Scientist: What stands out on this acyl carrier protein, from an unclassified Pseudomonas?

Colleague: An exposed leucine in a loop, with acidic residues nearby and an arginine right beside it. A binder has to cover something greasy while answering charge. None of this has been tested at the bench: the structures and the outcomes alike are model predictions.

Scientist: Here is the target sequence: MNATPLAVIADYFLREPNELLPHLHLIDDLGADSLEILEITEALNERLGIDIPERQLAHIRTVGELCALAHSQIR
And this is the starting nanobody, numbered straight along the chain: QVQLVESGGGLVQAGGSLRLSCAASRRTSLIDAMAWFRQAPGKEREFVAKIEWSGSSTTYGDSVKGRFTISRDKGKNTVYLQMDSLKPEDTAVYYCAAEIRVRLLGTIEEPTYWGQGTQVTVSS

Predicted complex (target, then binder):
């Protein structure tokens, strides 16, 4: 079964997908540290079969932005 | 397995200050709140301070309000307790506590975890 970007992110935070509103800040609202941002990215890459560019990750702050970046990598 | 590690306890003269730290193991994003409790010999455990991880809302016990400050740095798994104007009645073992989400048998739960405690002794 293939997951959506939102489902992967929600599973990482142990939250329901409907709790992950697009405007929520990964660090300020969801409490991630910098290592966890990298771990979420690797989970997205592995589960979705994509390769998120690390350079673009530096500009990501919110759930919506991370979802959009992940979606842009899906074929 | 989640672990909480306290540090910073010790002996201090009345009127002095100490700073306690408590580090959770990994996964700061699963922490919903961290708190300090204390227990003096022969007394029941007393709430000291709590900080909610999202929004950093803080709550204090009446006996420490105005003298103690709980804080954290965003993006870190550590909570601090700055204790100023210490009194002999502040002498106790101080315990760190955390509410942390975990997956148990397919369900998401939020048990409370406790540290081992650190001794604070305030002499006259």
């Amino acid at each position: 079964m293939n997951a959506t970007p939102l489902a992967v992110i929600a599973d990482y935070f142990l939250r329901e997908p409907n709790e992950l509103l697009p405007h929520l800040h990964l660090i300020d609202d969801l409490g991630a540290d910098s290592l966890e941002i990298l771990e979420i990215t690797e989970a997205l890459n592995e589960r979705l079969g994509i390769d998120i560019p690390e350079r673009q990750l530096a500009h990501i702050r919110t759930v919506g932005e991370l979802c959009a970046l992940a979606h842009s990598q899906i074929r | 397995q989640v672990q909480l590690v306290e540090s910073g306890g010790g002996l201090v003269q009345a009127g002095g200050s100490l700073r306690l730290s408590c580090a959770a193991s990994r996964r700061t994003s699963l922490i919903d709140a961290m708190a300090w409790f204390r227990q003096a010999p022969g007394k029941e455990r007393e709430f000291v301070a709590k900080i909610e991880w999202s929004g950093s809302s803080t709550t204090y016990g009446d006996s420490v309000k105005g003298r103690f400050t709980i804080s954290r740095d965003k993006g870190k798994n550590t909570v601090y307790l700055q204790m100023d104007s210490l009194k002999p009645e502040d002498t106790a073992v101080y315990y760190c506590a955390a509410e942390i989400r975990v997956r148990l048998l397919g369900t998401i739960e939020e048990p409370t975890y406790w540290g081992q405690g650190t001794q604070v002794t305030v002499s006259s």

Colleague: That leucine is L14, beside R15. In the starting model, the binder's L30 in CDR1 and I108 in CDR3 rest against it. R103 in CDR3 forms a salt bridge with target D11, and R27 in CDR1 reaches Y12 and E36. I'll call the best design so far the template.

Scientist: Take CDR2 first. What do S54P and G55Q do together?

Colleague: The pair is computed to be favorable, so this design becomes the template. S54 only grazes target D29 and D28, whereas P54 sits against L24, D29 and L30. Q55 adds light contact with L21 and L24. Proline's less polar surface probably suits those leucines better than serine's. The pose also shifts: the binder's D32 gains a salt bridge with R15, while R27 loses Y12. The two mutations can't be separated.

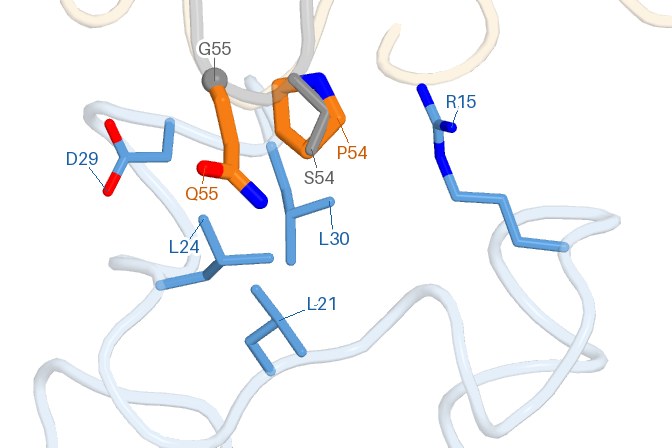
S54P and G55Q near target R15, L21, L24, D29 and L30, with the old side chains gray, the new ones orange and the target's residues blue. Each close-up shows one of several predicted models, with close polar atoms joined by dashes; the discussion ignores those that don't recur across predictions.

Scientist: Next, R27T in CDR1 with R101K in CDR3?

Colleague: Computed binding goes down, and the template stays. R27 now has only loose contact around G31 to D33, but R101 lies along L14 and R15 and its side chain hydrogen-bonds to the backbone of F13 and L14. The model can't place the new complex reliably, so its contacts can't be read. Lysine keeps the charge but perhaps not arginine's hydrogen-bonding capacity.

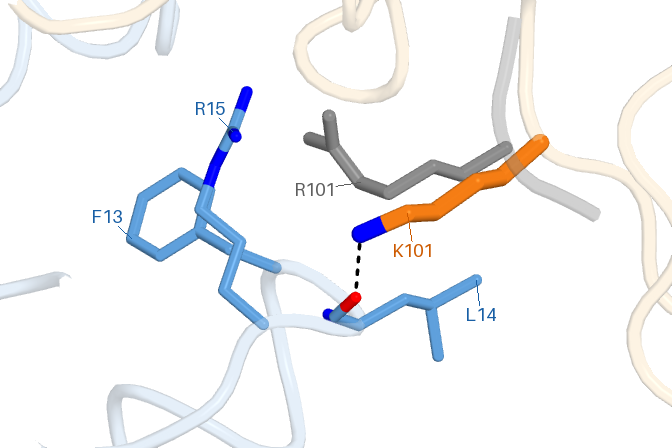
R101K beside target F13, L14 and R15.

Scientist: And R27T with L30R, both in CDR1?

Colleague: No real change is predicted, so the template is kept. T27 touches the target as lightly as R27 did. R30 gives up L30's contact with F13 but stays on L14, and its side chain hydrogen-bonds to the backbone of Y12. Elsewhere, R101 loses its bond to F13's backbone. Arginine's long side chain can plausibly offer both greasy contact and polarity here.

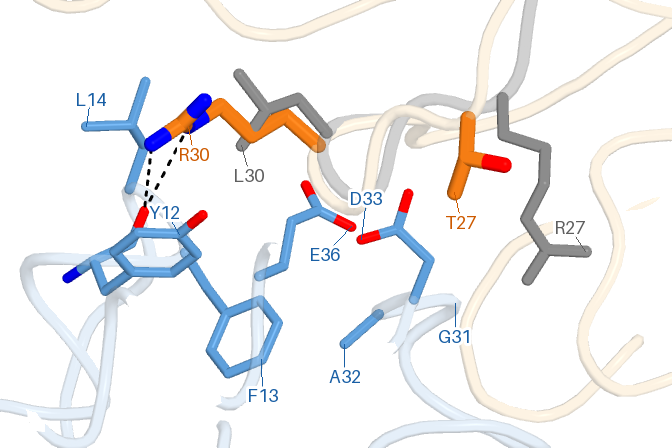
L30R and R27T near target Y12, F13, L14, G31, A32, D33 and E36.

Scientist: Does L30R behave differently alongside I108V in CDR3?

Colleague: The modelled interaction is again about level, and the template doesn't move. R30 keeps both F13 and L14 and adds the bond to Y12's backbone. V108 still rests on L14, as I108 did; both are greasy, which may be why the swap is tolerated.

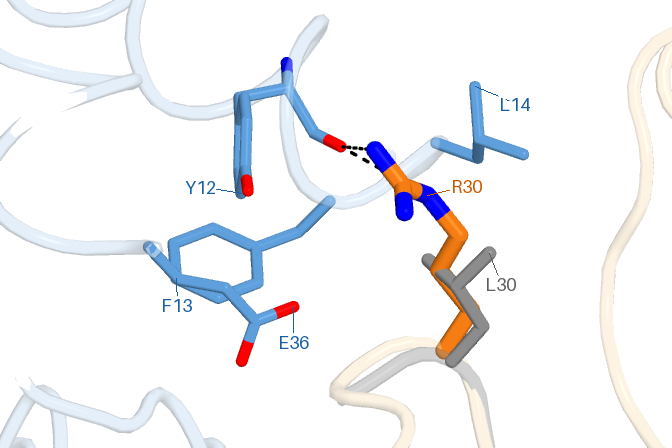
L30R near target Y12, F13, L14 and E36.

Scientist: What about L30N with D32E, again in CDR1?

Colleague: This design is computed to be unfavorable, and the template stands. N30 keeps L14 but loses F13, and E32 merely brushes R15 where D32 had a salt bridge. R101 swaps its F13 and R15 contacts for a salt bridge with E19. Asparagine probably offers too little greasy surface, though the D32E change may share the blame.

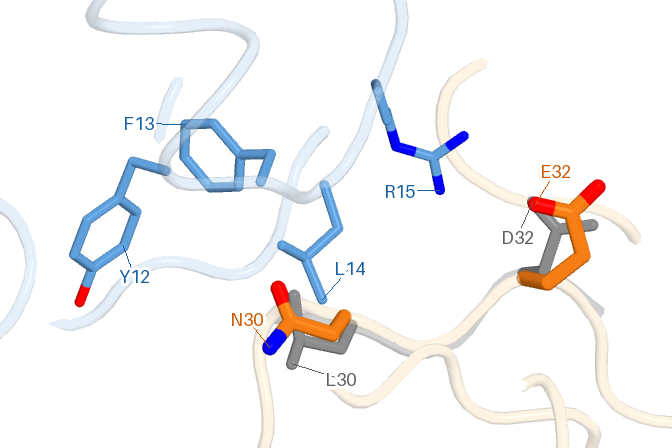
L30N and D32E near target Y12, F13, L14 and R15.

Scientist: Now R103N and I108L, both in CDR3?

Colleague: Computed binding drops sharply, leaving the template in place. In the template, R103 pairs with D11 and lies against L14, which I108 also covers. No trustworthy pose comes back for the variant. Asparagine has no charge to offer D11, a likely part of the loss, but I108L isn't cleared.

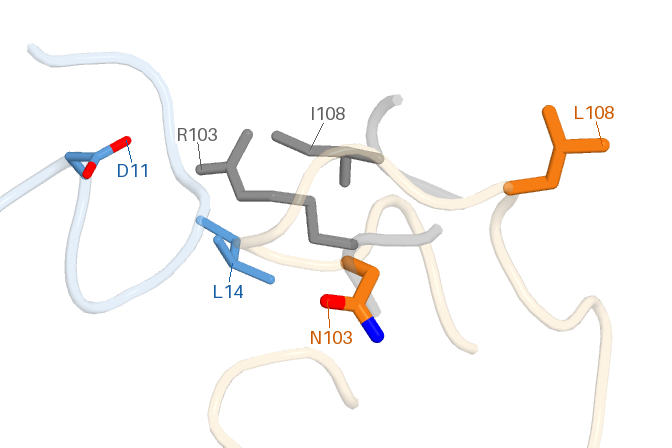
R103N and I108L, laid onto the earlier design's pose, near target D11 and L14.

Scientist: R27Q with R101M?

Colleague: A large predicted loss, so the template remains. R27's contacts were loose, while R101 held L14, R15 and two backbone positions. The variant's own placement is unreliable. Methionine is greasy enough for L14 but can't make arginine's side-chain hydrogen bonds, which may matter.

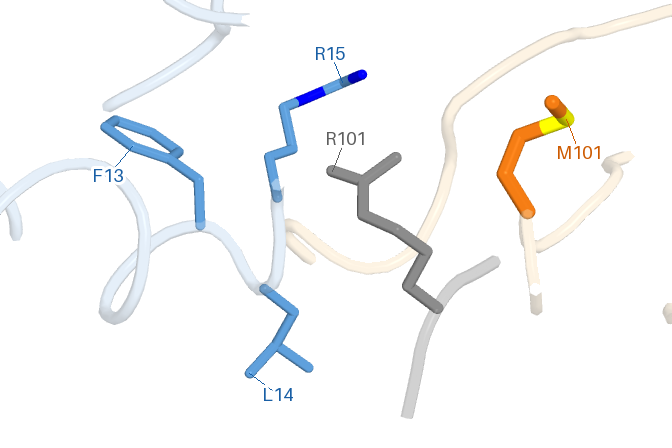
R101M, laid onto the earlier design's pose, near target F13, L14 and R15.

Scientist: How do L30G in CDR1 and P54L and S57T in CDR2 fare?

Colleague: The modelled interaction gets weaker, and the template is unchanged. G30 loses F13 and L14, keeping only a faint touch on R15. L54 drops L24 for R15 while holding D29 and L30. Position 57 touches nothing steadily either way. With no side chain, glycine leaves the greasy patch uncovered, a plausible cost, but P54L could contribute too.

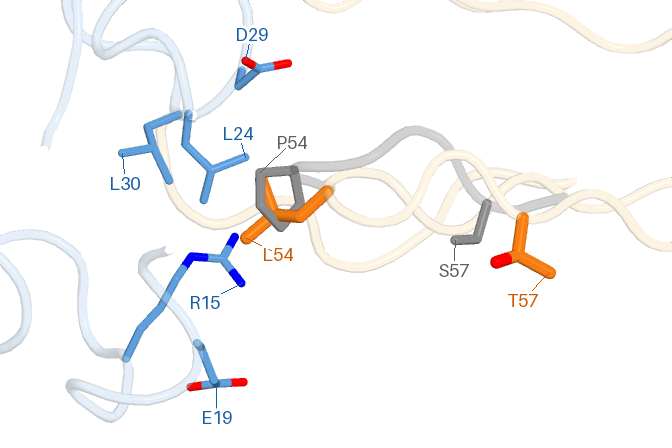
P54L and S57T near target R15, E19, L24, D29 and L30.

Scientist: Would an aromatic do better, as in L30F with Q55G?

Colleague: No, that design is computed to be unfavorable, and the template holds. F30 still covers F13 and L14, and all that visibly goes is Q55's light touch on L21 and L24. These contacts don't really explain the drop.

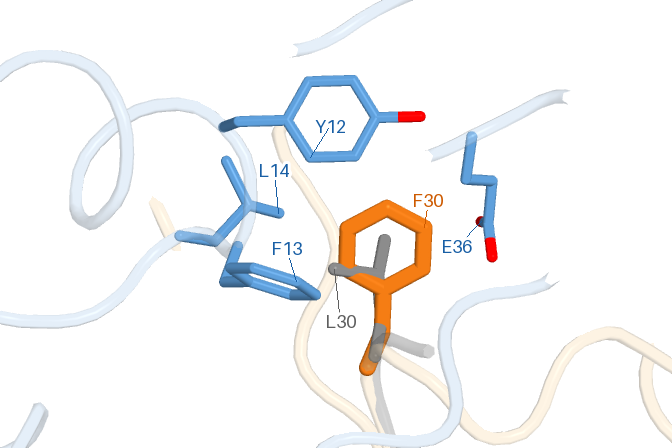
L30F near target Y12, F13, L14 and E36.

Scientist: S29K and D32V in CDR1, plus I108V?

Colleague: Computed binding falls, so the template carries on. S29 rests on F13 and hydrogen-bonds to E36, and D32 pairs with R15. The variant's pose is too uncertain to show what replaces them. I108V was tolerated earlier, so suspicion falls on the CDR1 changes; valine, for one, can't pair with R15's charge.

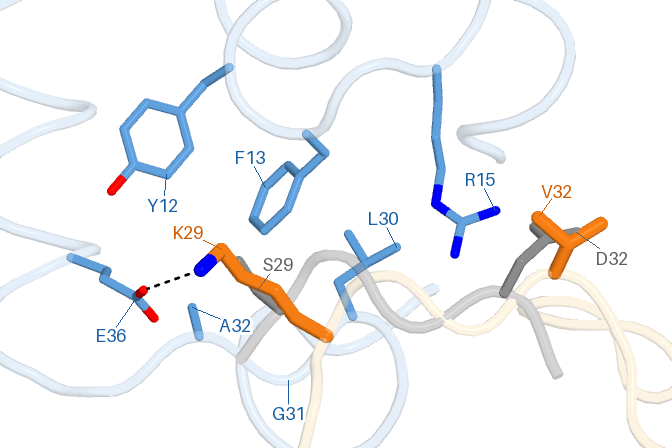
S29K and D32V near target Y12, F13, R15, L30, G31, A32 and E36.

Scientist: P54N with R103L?

Colleague: The predicted loss is large, and the template survives. P54 had L24, D29 and L30; R103 had D11 and L14. The model doesn't settle on a dependable arrangement for the variant. Leucine could suit L14 but leaves D11's charge unanswered, a likely problem.

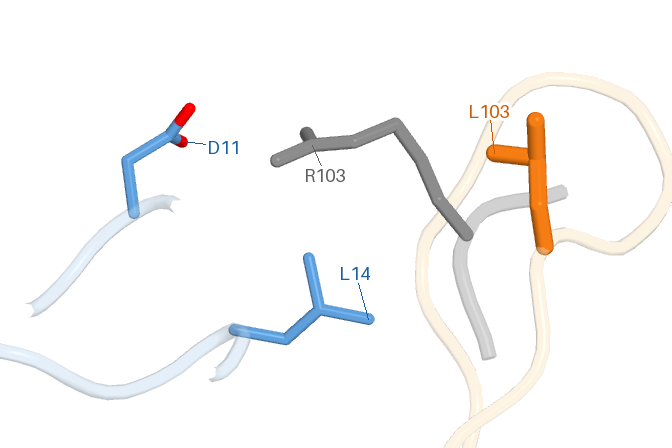
R103L, laid onto the earlier design's pose, near target D11 and L14.

Scientist: Then P54K with R103P?

Colleague: Another steep fall in computed binding; the template is still the one to beat. The same two sets of contacts are at stake, and again the new pose can't be trusted. P103 has no charge for D11, which fits the loss, but K54 may also hurt.

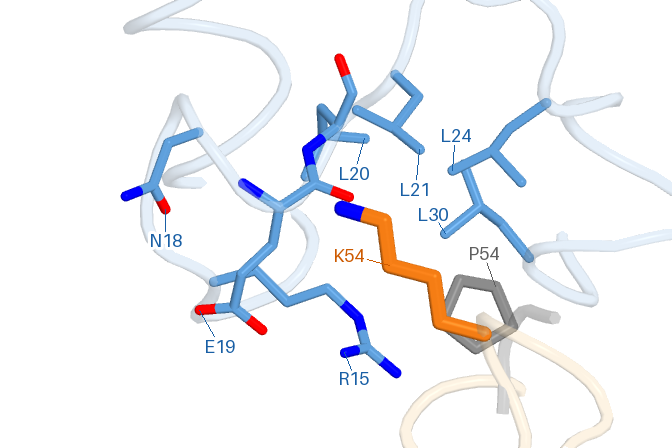
P54K, laid onto the earlier design's pose, near target R15, N18, E19, L20, L21, L24 and L30.

Scientist: And glycine at two arginine positions, R27G with R101G?

Colleague: That is computed to be strongly unfavorable, so the template stays put. Glycine at 101 removes the whole side chain that met L14, R15 and the backbone of F13 and L14. That probably costs more than losing R27's loose contacts, though the pair isn't separated and the variant has no dependable pose.

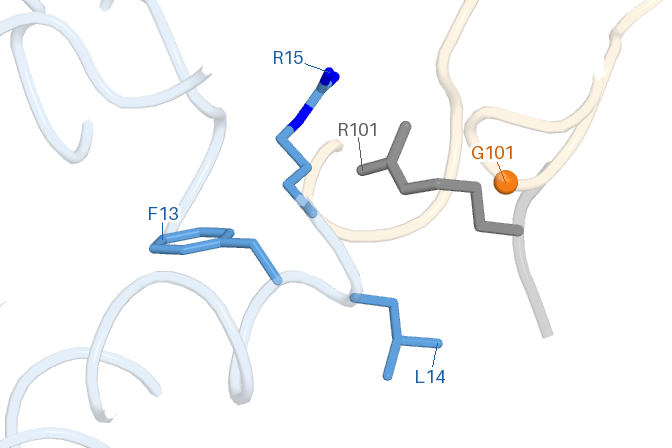
R101G, laid onto the earlier design's pose, near target F13, L14 and R15.

Scientist: What of L30R and I31A in CDR1 with E110R in CDR3?

Colleague: Computed binding goes up, and this design becomes the template. R30 covers F13 and L14 and bonds to Y12's backbone. A31's backbone hydrogen-bonds to R15, where I31 had only a light touch. R101 trades F13's backbone for a salt bridge with E19. L30R made no difference in two earlier pairs, so the gain seems to need its new partners. R110 makes no steady contact; swapping an acid for a base may still help near an acidic surface.

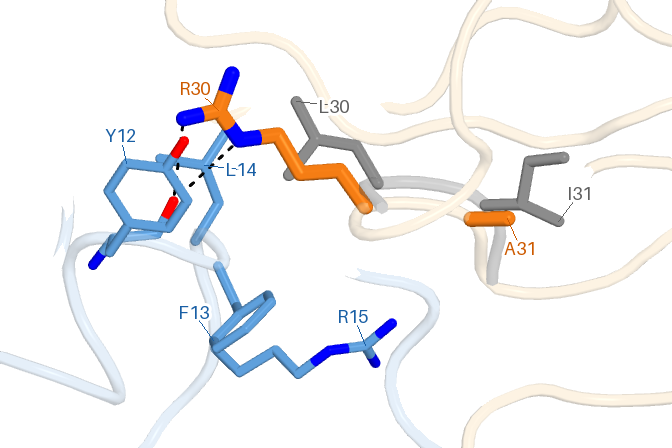
L30R and I31A near target Y12, F13, L14 and R15.

Scientist: From there, R27K, R30L and V102I?

Colleague: The prediction is essentially level, so the template is retained. Its R27 side chain bonds to the backbone of G31 and A32; K27 keeps G31 and adds a salt bridge with E36. The binder's L30 now sits against the target's L30 and G31, and I102 grazes L14 as V102 did. The pose shifts, and S29 loses F13, G31 and E36. Gains and losses may simply offset.

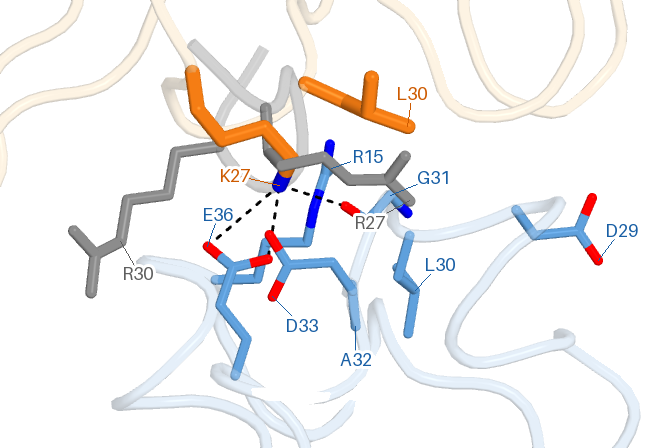
R30L and R27K near target R15, D29, L30, G31, A32, D33 and E36.

Scientist: R27T with I108V?

Colleague: The modelled interaction gets much stronger, giving a new template. T27 leaves G31, A32 and D33 but hydrogen-bonds to E36 and rests against it. V108 stays on L14, and R30 now also touches Y12. Threonine's small polar side chain may suit E36, yet R27T was neutral in an earlier pairing, so context matters. The contacts look modest for so large a gain.

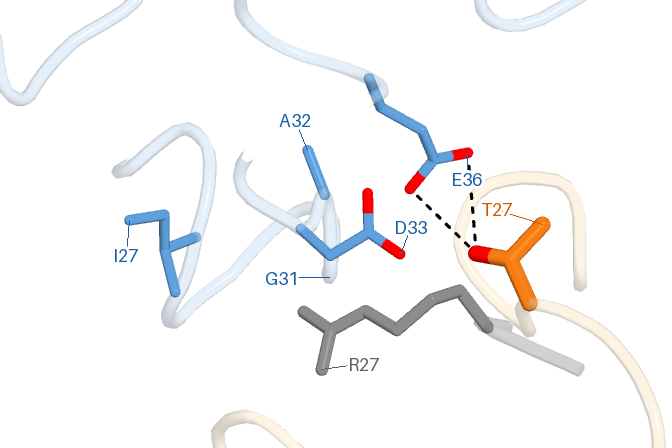
R27T near target I27, G31, A32, D33 and E36.

Scientist: T27L, P54T and R103Y, one in each CDR?

Colleague: Computed binding collapses, and the template is kept. T27's bond to E36, P54's contacts and R103's salt bridge are all exposed to change, and the new pose is unreliable. Tyrosine lacks the positive charge that D11 met, a probable factor, but no single mutation can be blamed.

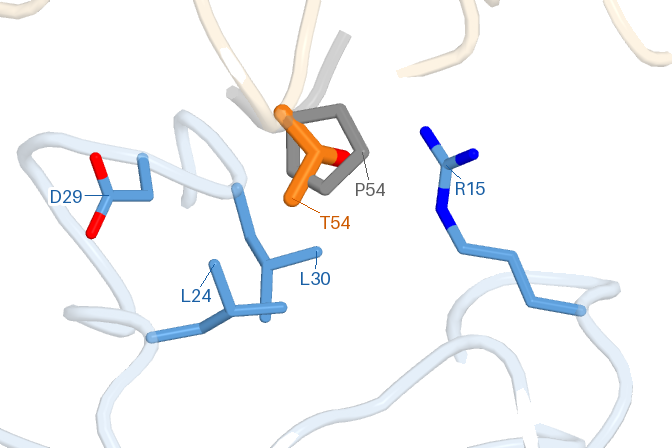
P54T, laid onto the earlier design's pose, near target R15, L24, D29 and L30.

Scientist: T27R with P54L and Q55G?

Colleague: The trio is computed to be unfavorable, leaving the template as it was. R27 forms a salt bridge with E36, but L54 gives up L24 and D29 for R15, and G55 loses the light contacts with L21 and L24. W53, R72 and G75 gain hydrogen bonds to the target's backbone, so contacts alone don't explain the drop.

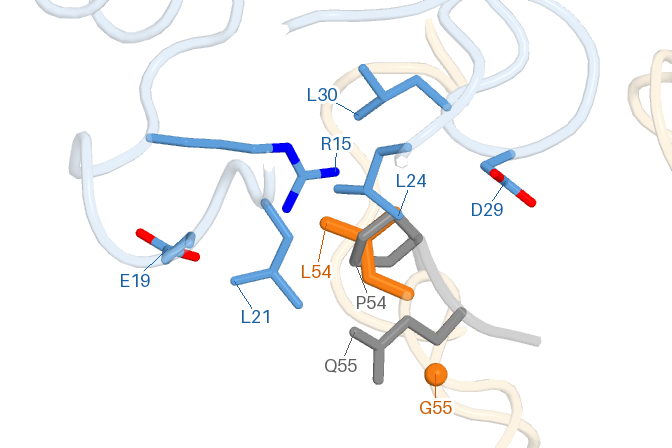
P54L and Q55G near target R15, E19, L21, L24, D29 and L30.

Scientist: And A31I with P54L?

Colleague: A large drop is predicted, and the template stands. I31 keeps its backbone bond to R15, but L54 again leaves L24 and D29. T27 loses E36, and S29 loses its backbone bond to R15. K74 gains a salt bridge with D29, evidently not enough. Isoleucine's extra bulk may disturb CDR1, though P54L is involved as well.

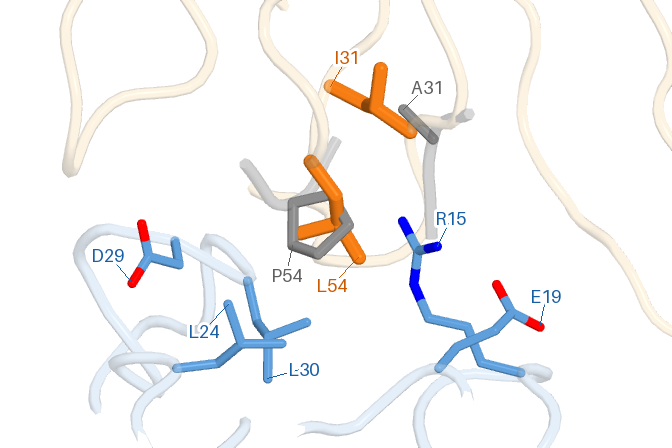
P54L and A31I near target R15, E19, L24, D29 and L30.

Scientist: So which design is best overall?

Colleague: The one that brought in T27 and V108, which also carries R30, A31, P54, Q55 and R110. It is predicted to bind far better than the start: QVQLVESGGGLVQAGGSLRLSCAASRTTSRADAMAWFRQAPGKEREFVAKIEWPQSSTTYGDSVKGRFTISRDKGKNTVYLQMDSLKPEDTAVYYCAAEIRVRLLGTVERPTYWGQGTQVTVSS

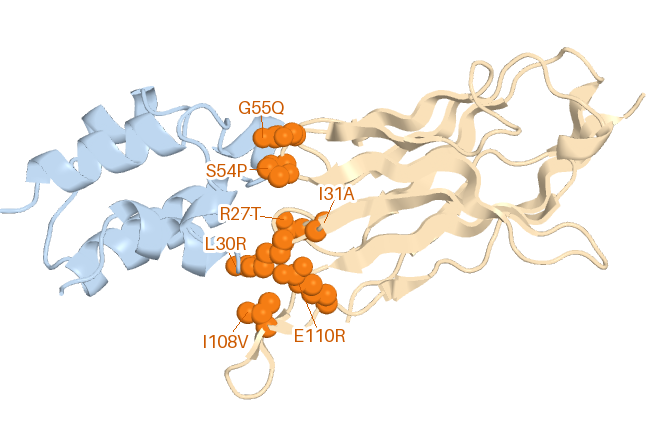
The whole complex, with the target pale blue, the binder pale orange and the side chains that differ from the start as orange spheres.

Scientist: What does this target want from a binder?

Colleague: The predictions favor arginine at 103, facing D11 and L14. Every replacement tried there came with a steep loss, though always in company. They also favor arginine at 101, for L14, R15 and E19; lysine, methionine and glycine all sat in losing designs.

Around L14, keep a greasy residue at 108, where isoleucine and valine both serve. At 30, leucine or arginine works, while asparagine, glycine and phenylalanine appear only in weaker designs. In CDR2, proline at 54 suits L24, D29 and L30; leucine there recurs in losing combinations.

In CDR1, favor threonine at 27 for E36, alanine at 31, and aspartate at 32 for R15. Be wary of bulk at 31 and of losing the acid at 32, remembering that those warnings come from combined mutations. Overall, match the acids with well-placed arginines, keep L14 covered, and don't judge a design by its number of hydrogen bonds.